Substitutions in a nanobody against a Fastidiosibacteraceae membrane protein

Target, a membrane protein from Fastidiosibacteraceae: MQLEHEKQDTPIFVKHYKSSELTLSQQTFSHSVIITPEKIINNNWGIKSIDELNLDTIEALIELDAHIYLLGTGATSQIPPQEIIIAFARLGKSIDFMDSAAACRTFNILANEGRRVAAAIIV

Starting nanobody, numbered sequentially along the chain: DVQLVESGGGLVQPGGSLRLSCAASGFTNPIYRMGWFRQAPGKEREFIGSIFPRFGLTFYAVSEKGRFTISRDNSKNTLYLQMNSLRPEDTAVYYCAARERISSGREFGYWGQGTLVTVSS

Modelled complex:
Amino acid sequence: MQLEHEKQDTPIFVKHYKSSELTLSQQTFSHSVIITPEKIINNNWGIKSIDELNLDTIEALIELDAHIYLLGTGATSQIPPQEIIIAFARLGKSIDFMDSAAACRTFNILANEGRRVAAAIIV
Amino acid sequence: DVQLVESGGGLVQPGGSLRLSCAASGFTNPIYRMGWFRQAPGKEREFIGSIFPRFGLTFYAVSEKGRFTISRDNSKNTLYLQMNSLRPEDTAVYYCAARERISSGREFGYWGQGTLVTVSS
């Protein structure tokens, strides 16, 4: 399924999300990624499901200096392990989680609004 | 150079207690995770528990039953393992391990040399 989007002026945005495949503005990936509107933070995040998420694997996202943190949980919406939510709260941050297609759409919207957003998207 | 130096090992009778220390030095980036492991002769290295200093969160192996307590003194950059009600099965070399924030490709990239704990009557 190709994501419809308005005109996008940020270097990184999601053109297409489909069943185990993610197309960013410049290339296609078959694996999970961590992105901001300005750059790809990690183009091979290395996890394939929410069950692999822990404080070590979330590090690249939680340590970014952003205002909004998105987690795309894969094909369906799932709740991350409680320690992830607690860790964000301990830093005065919160993480919004949703299925990965929804995360991609939300990322594009927030990026186009000039918001400081970071997204970790399970593919 | 990064160093982790364990101390406090020794011979102790069953039912006794021992506190291990791990002094960390030479880290150029903040420590993200520190942990304790042990390896008994002929056995695989076993995770005991770890702390994530930035979050103040401590985790123990599922098999751990509350006889061991992990703590950290930030002012001395020292990790502790308090071991109570020791049994002969706790005889092992105990290792401290750490990883830095966002600077390494490995989960625990730094290891101490270990300190021997022998529990025997």

Every structure and every verdict on binding here comes from a computed prediction, not from measurement.

Step 1. Each step alters the template, the best design so far, initially the starting nanobody. What does Y32F do in CDR1, where tyrosine hydrogen-bonds to the backbone of target L55 and rests against target E59?

Prediction: The variant is expected to be a weaker binder, and the template stays. Its pose is uncertain, but the missing hydroxyl suggests that the hydrogen bond matters.

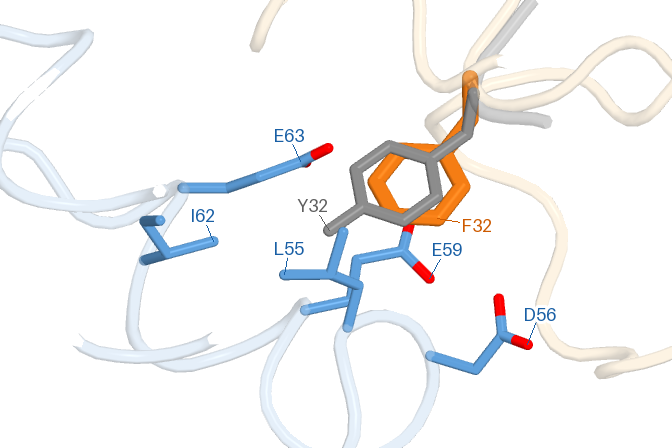
Y32F, with the old side chain gray, the new one orange, and target L55, D56, E59, I62 and E63 blue. In every panel, a dashed line is a polar contact in that particular model; the text goes by what most predictions agree on, which may be fewer bonds.

Step 2. In CDR3, R101 forms a salt bridge with target E63. How does R101Y fare?

Prediction: Modelled affinity falls sharply, so R101 stays. No reliable pose emerges; neutral tyrosine probably cannot replace the charge pairing.

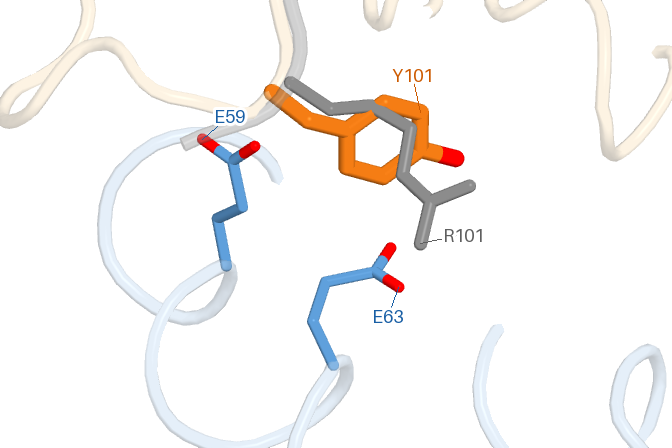
R101Y laid onto the template's pose, near target E59 and E63.

Step 3. What follows from L57F in CDR2, where leucine lies against target L55 and I86?

Prediction: Computed binding is reduced, and L57 remains. The new contacts are uncertain. Both side chains are hydrophobic, so the ring's size or shape may be the difficulty.

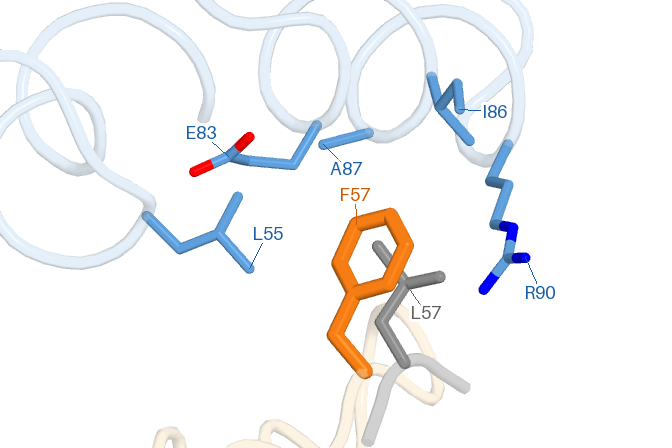
L57F beside target L55, E83, I86, A87 and R90.

Step 4. F55 of CDR2 nestles among target L55, I62, A87 and L91, with a backbone hydrogen bond to target R90. What is the effect of F55R?

Prediction: The computed effect is strongly negative, and F55 stays. The variant cannot be placed reliably, plausibly because burying a charge in this hydrophobic patch is costly.

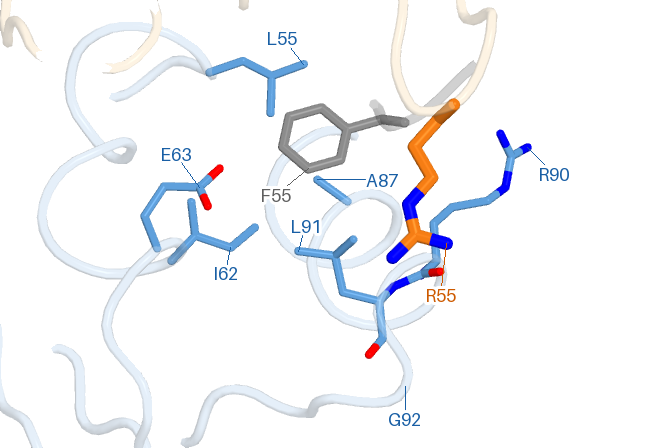
F55R laid onto the template's pose, among target L55, I62, A87, R90 and L91.

Step 5. In CDR1, R33 leans on target D56 and forms a salt bridge with it. What about R33P?

Prediction: It is expected to be very harmful and is dropped. The model settles on no clear pose. Proline removes the charge and may also distort the backbone.

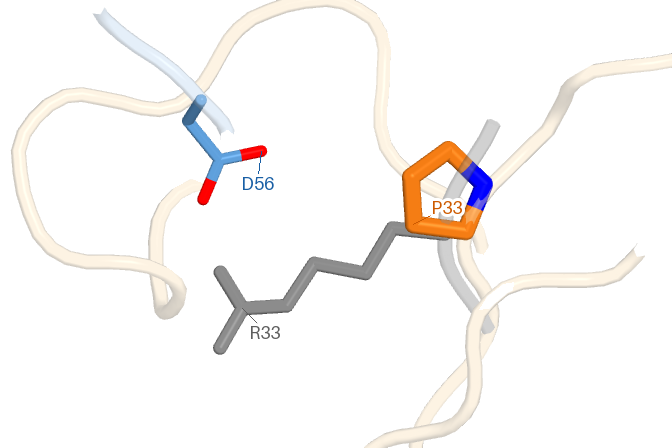
R33P laid onto the template's pose, beside target D56.

Step 6. How does F55S change matters, replacing the ring that touches target L55, I62, A87 and L91?

Prediction: Modelled affinity falls steeply, so F55 remains. No dependable pose results. Serine is small and polar, and together with arginine it suggests that this position needs hydrophobic bulk.

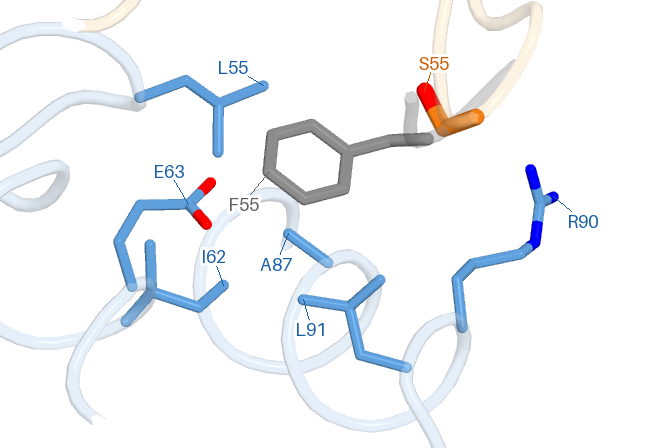
F55S laid onto the template's pose, among target L55, I62, A87 and L91.

Step 7. What does L57E do to the contact between CDR2 and target L55 and I86?

Prediction: The variant is expected to be a far weaker binder and is set aside. Its placement is unclear, but a carboxylate probably suits these nonpolar neighbours even less than phenylalanine does.

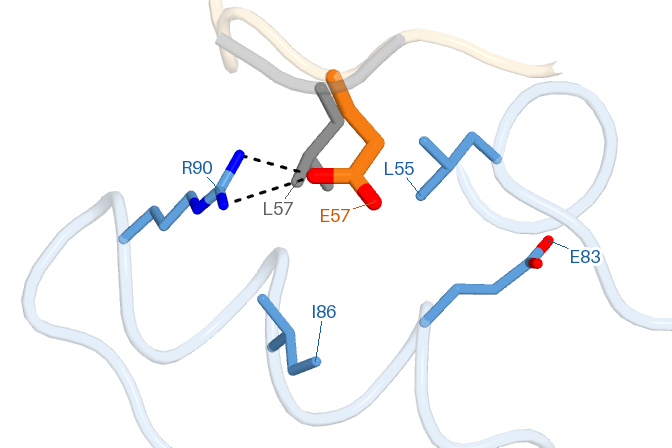
L57E near target L55, E83, I86 and R90.

Step 8. F52 in CDR2 sits against target L55 and D56. What comes of F52L?

Prediction: Computed binding is greatly reduced, and the template stands. The new contacts cannot be trusted; leucine may lack the broad, flat surface needed here.

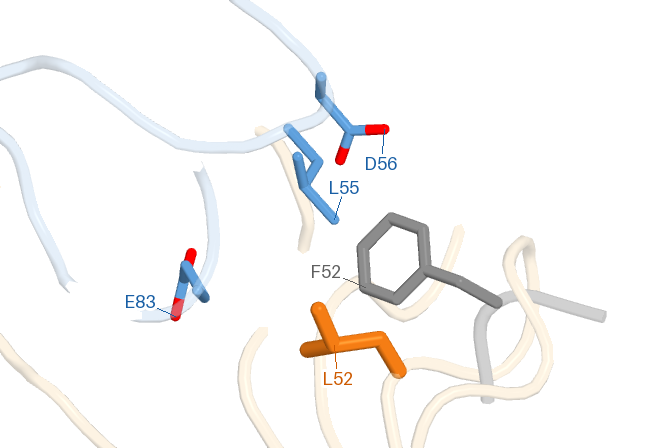
F52L near target L55, D56 and E83.

Step 9. What does F52Y do at that same contact with target L55 and D56?

Prediction: Modelled affinity rises, and Y52 enters the template. Tyrosine keeps both contacts and adds a hydrogen bond to target D56, the likely source of the gain.

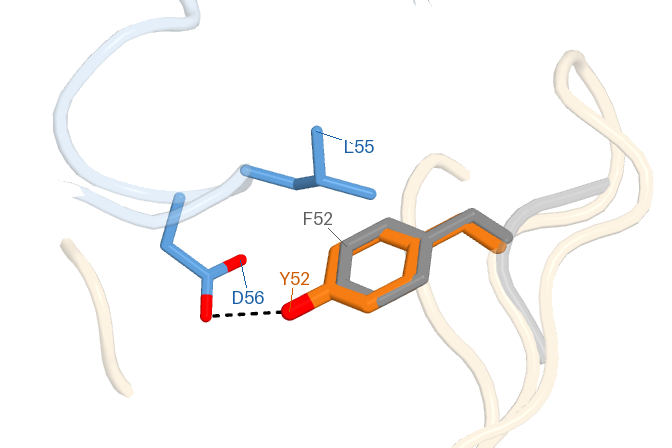
F52Y beside target L55 and D56.

Step 10. Binder Y52 now touches target L55 and hydrogen-bonds to target D56. How does Y52R fare?

Prediction: The computed effect is strongly negative, so Y52 stays. The pose is unresolved. Arginine could in principle pair with aspartate, but the variants here point to a need for an aromatic ring.

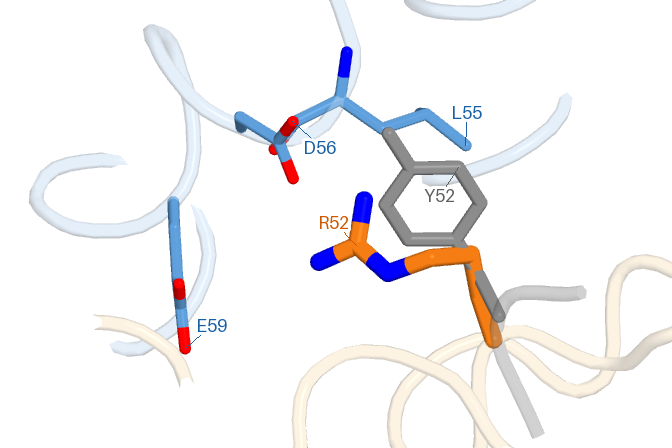
Y52R near target L55, D56 and E59.

Step 11. What happens with R33K, at the CDR1 salt bridge to target D56?

Prediction: Modelled affinity falls a long way, and R33 is retained. There is no reliable pose to inspect. Lysine keeps the charge, so arginine's reach or its flat, hydrogen-bonding guanidinium group probably matters too.

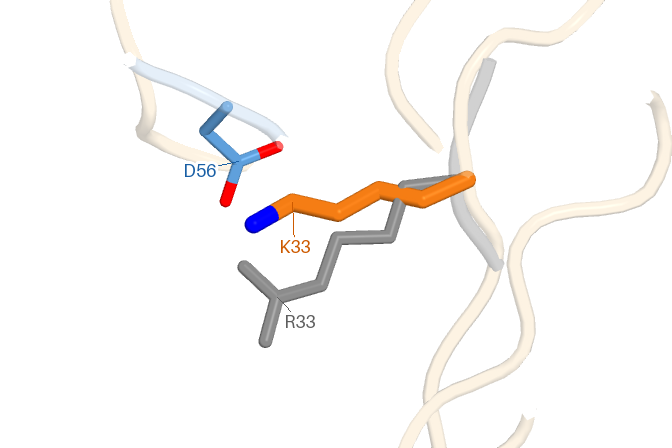
R33K laid onto the template's pose, beside target D56.

Step 12. In CDR3, R106 rests against target D56 and T57. What does R106H bring?

Prediction: It is expected to be helpful, and H106 joins the template. Histidine keeps both contacts and hydrogen-bonds to the backbone of target D56. That bond, or a more compact fit, may explain the gain.

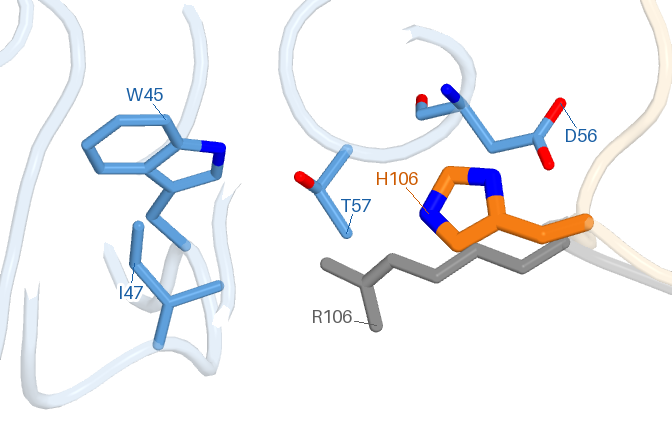
R106H near target W45, I47, D56 and T57.

Step 13. F59 of CDR2 lies against target L55 and E83. What is the result of F59W?

Prediction: Computed binding is reduced, so F59 stays. Tryptophan loses target L55 and only grazes target E83, suggesting that the larger ring fits less well.

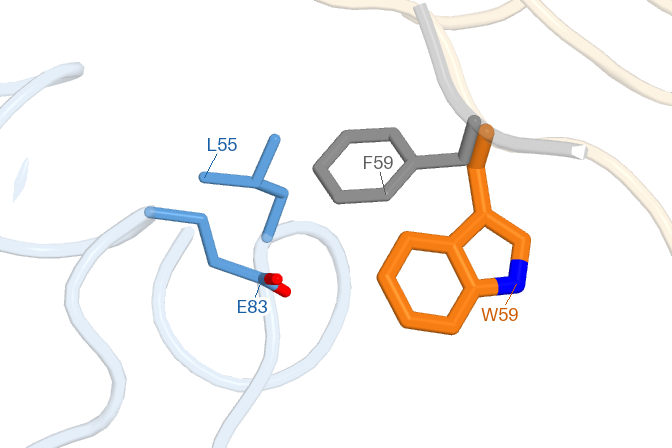
F59W beside target L55 and E83.

Step 14. Binder Y32 touches target L55 and E59 and hydrogen-bonds to the former's backbone. What about Y32M?

Prediction: The variant is expected to be a much weaker binder, and Y32 remains. Methionine keeps only target E59, while elsewhere binder L57 gains contact with target R90. Losing both ring and hydroxyl probably accounts for the drop.

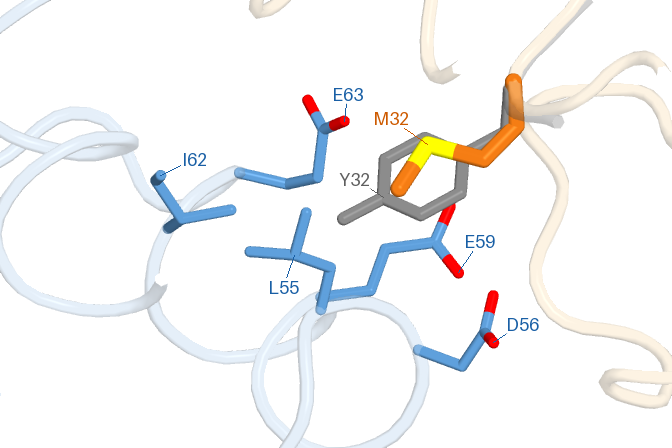
Y32M among target L55, D56, E59, I62 and E63.

Step 15. G56 in CDR2 makes a backbone hydrogen bond to target R90. What does G56Y do?

Prediction: Computed binding is essentially unchanged, and the template keeps G56. The bond persists and tyrosine adds no contact, so the backbone seems to do the work.

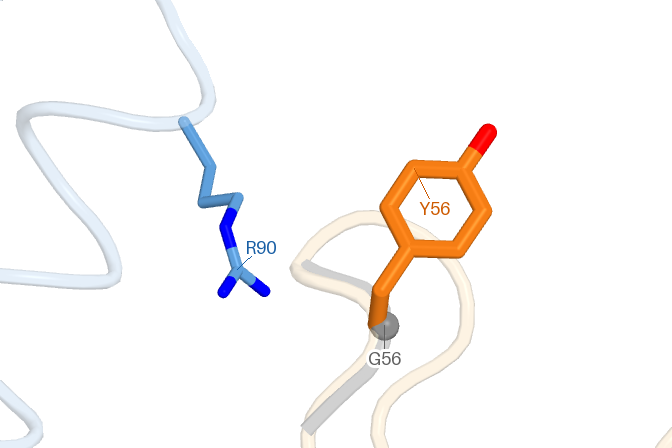
G56Y beside target R90.

Step 16. In the current template, I102 of CDR3 only brushes target E59. How does I102F fare?

Prediction: Modelled binding is improved, and F102 is kept. It lies against target E59 and E63, with a backbone hydrogen bond to the former. The ring may steady this contact, but isoleucine makes the same contacts in the starting design, so they do not fully explain the gain.

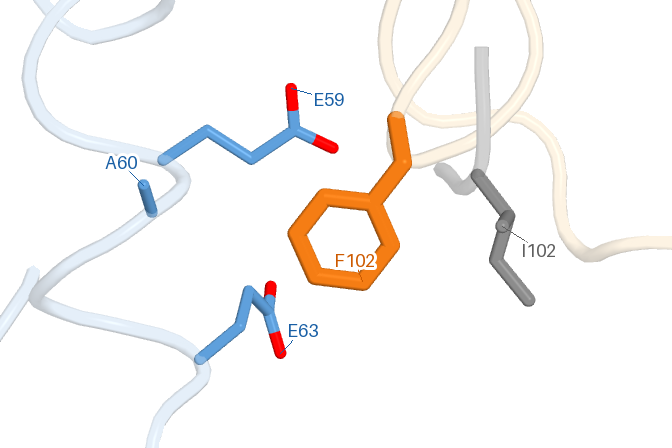
I102F near target E59, A60 and E63.

The best design carries F52Y, R106H and I102F. Its interface is confidently modelled, and it is expected to be a far stronger binder than the starting nanobody.

Final sequence: DVQLVESGGGLVQPGGSLRLSCAASGFTNPIYRMGWFRQAPGKEREFIGSIYPRFGLTFYAVSEKGRFTISRDNSKNTLYLQMNSLRPEDTAVYYCAARERFSSGHEFGYWGQGTLVTVSS

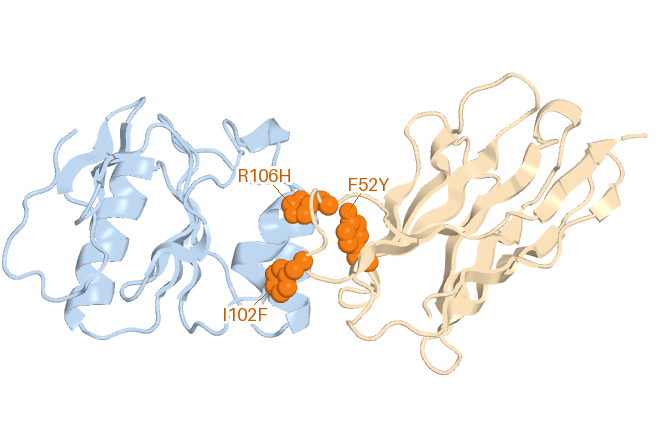
The final complex, target pale blue and binder pale orange, with the side chains that differ from the start as orange spheres.

The predictions favor a binder that covers the target's hydrophobic patch of L55, I62, I86, A87 and L91 with well-fitted nonpolar side chains: binder F55, L57 and F59. At the patch's edge they favor tyrosines that both pack and hydrogen-bond, binder Y32 to the backbone of target L55 and binder Y52 to target D56.

The target's acidic helix residues D56, E59 and E63 are met by arginines. Binder R33 and R101 appear important, while binder R54 and R99 form salt bridges whose value is untested. Rings are favored at binder positions 102 and 106, perhaps for packing, since H106 shows no hydrogen bond in the final model.

On the binder, the predictions argue against polar or charged residues at 55 and 57, extra bulk at 57 and 59, losing the ring or hydroxyl at 32 and 52, removing the charge at 101, and replacing R33, even with lysine.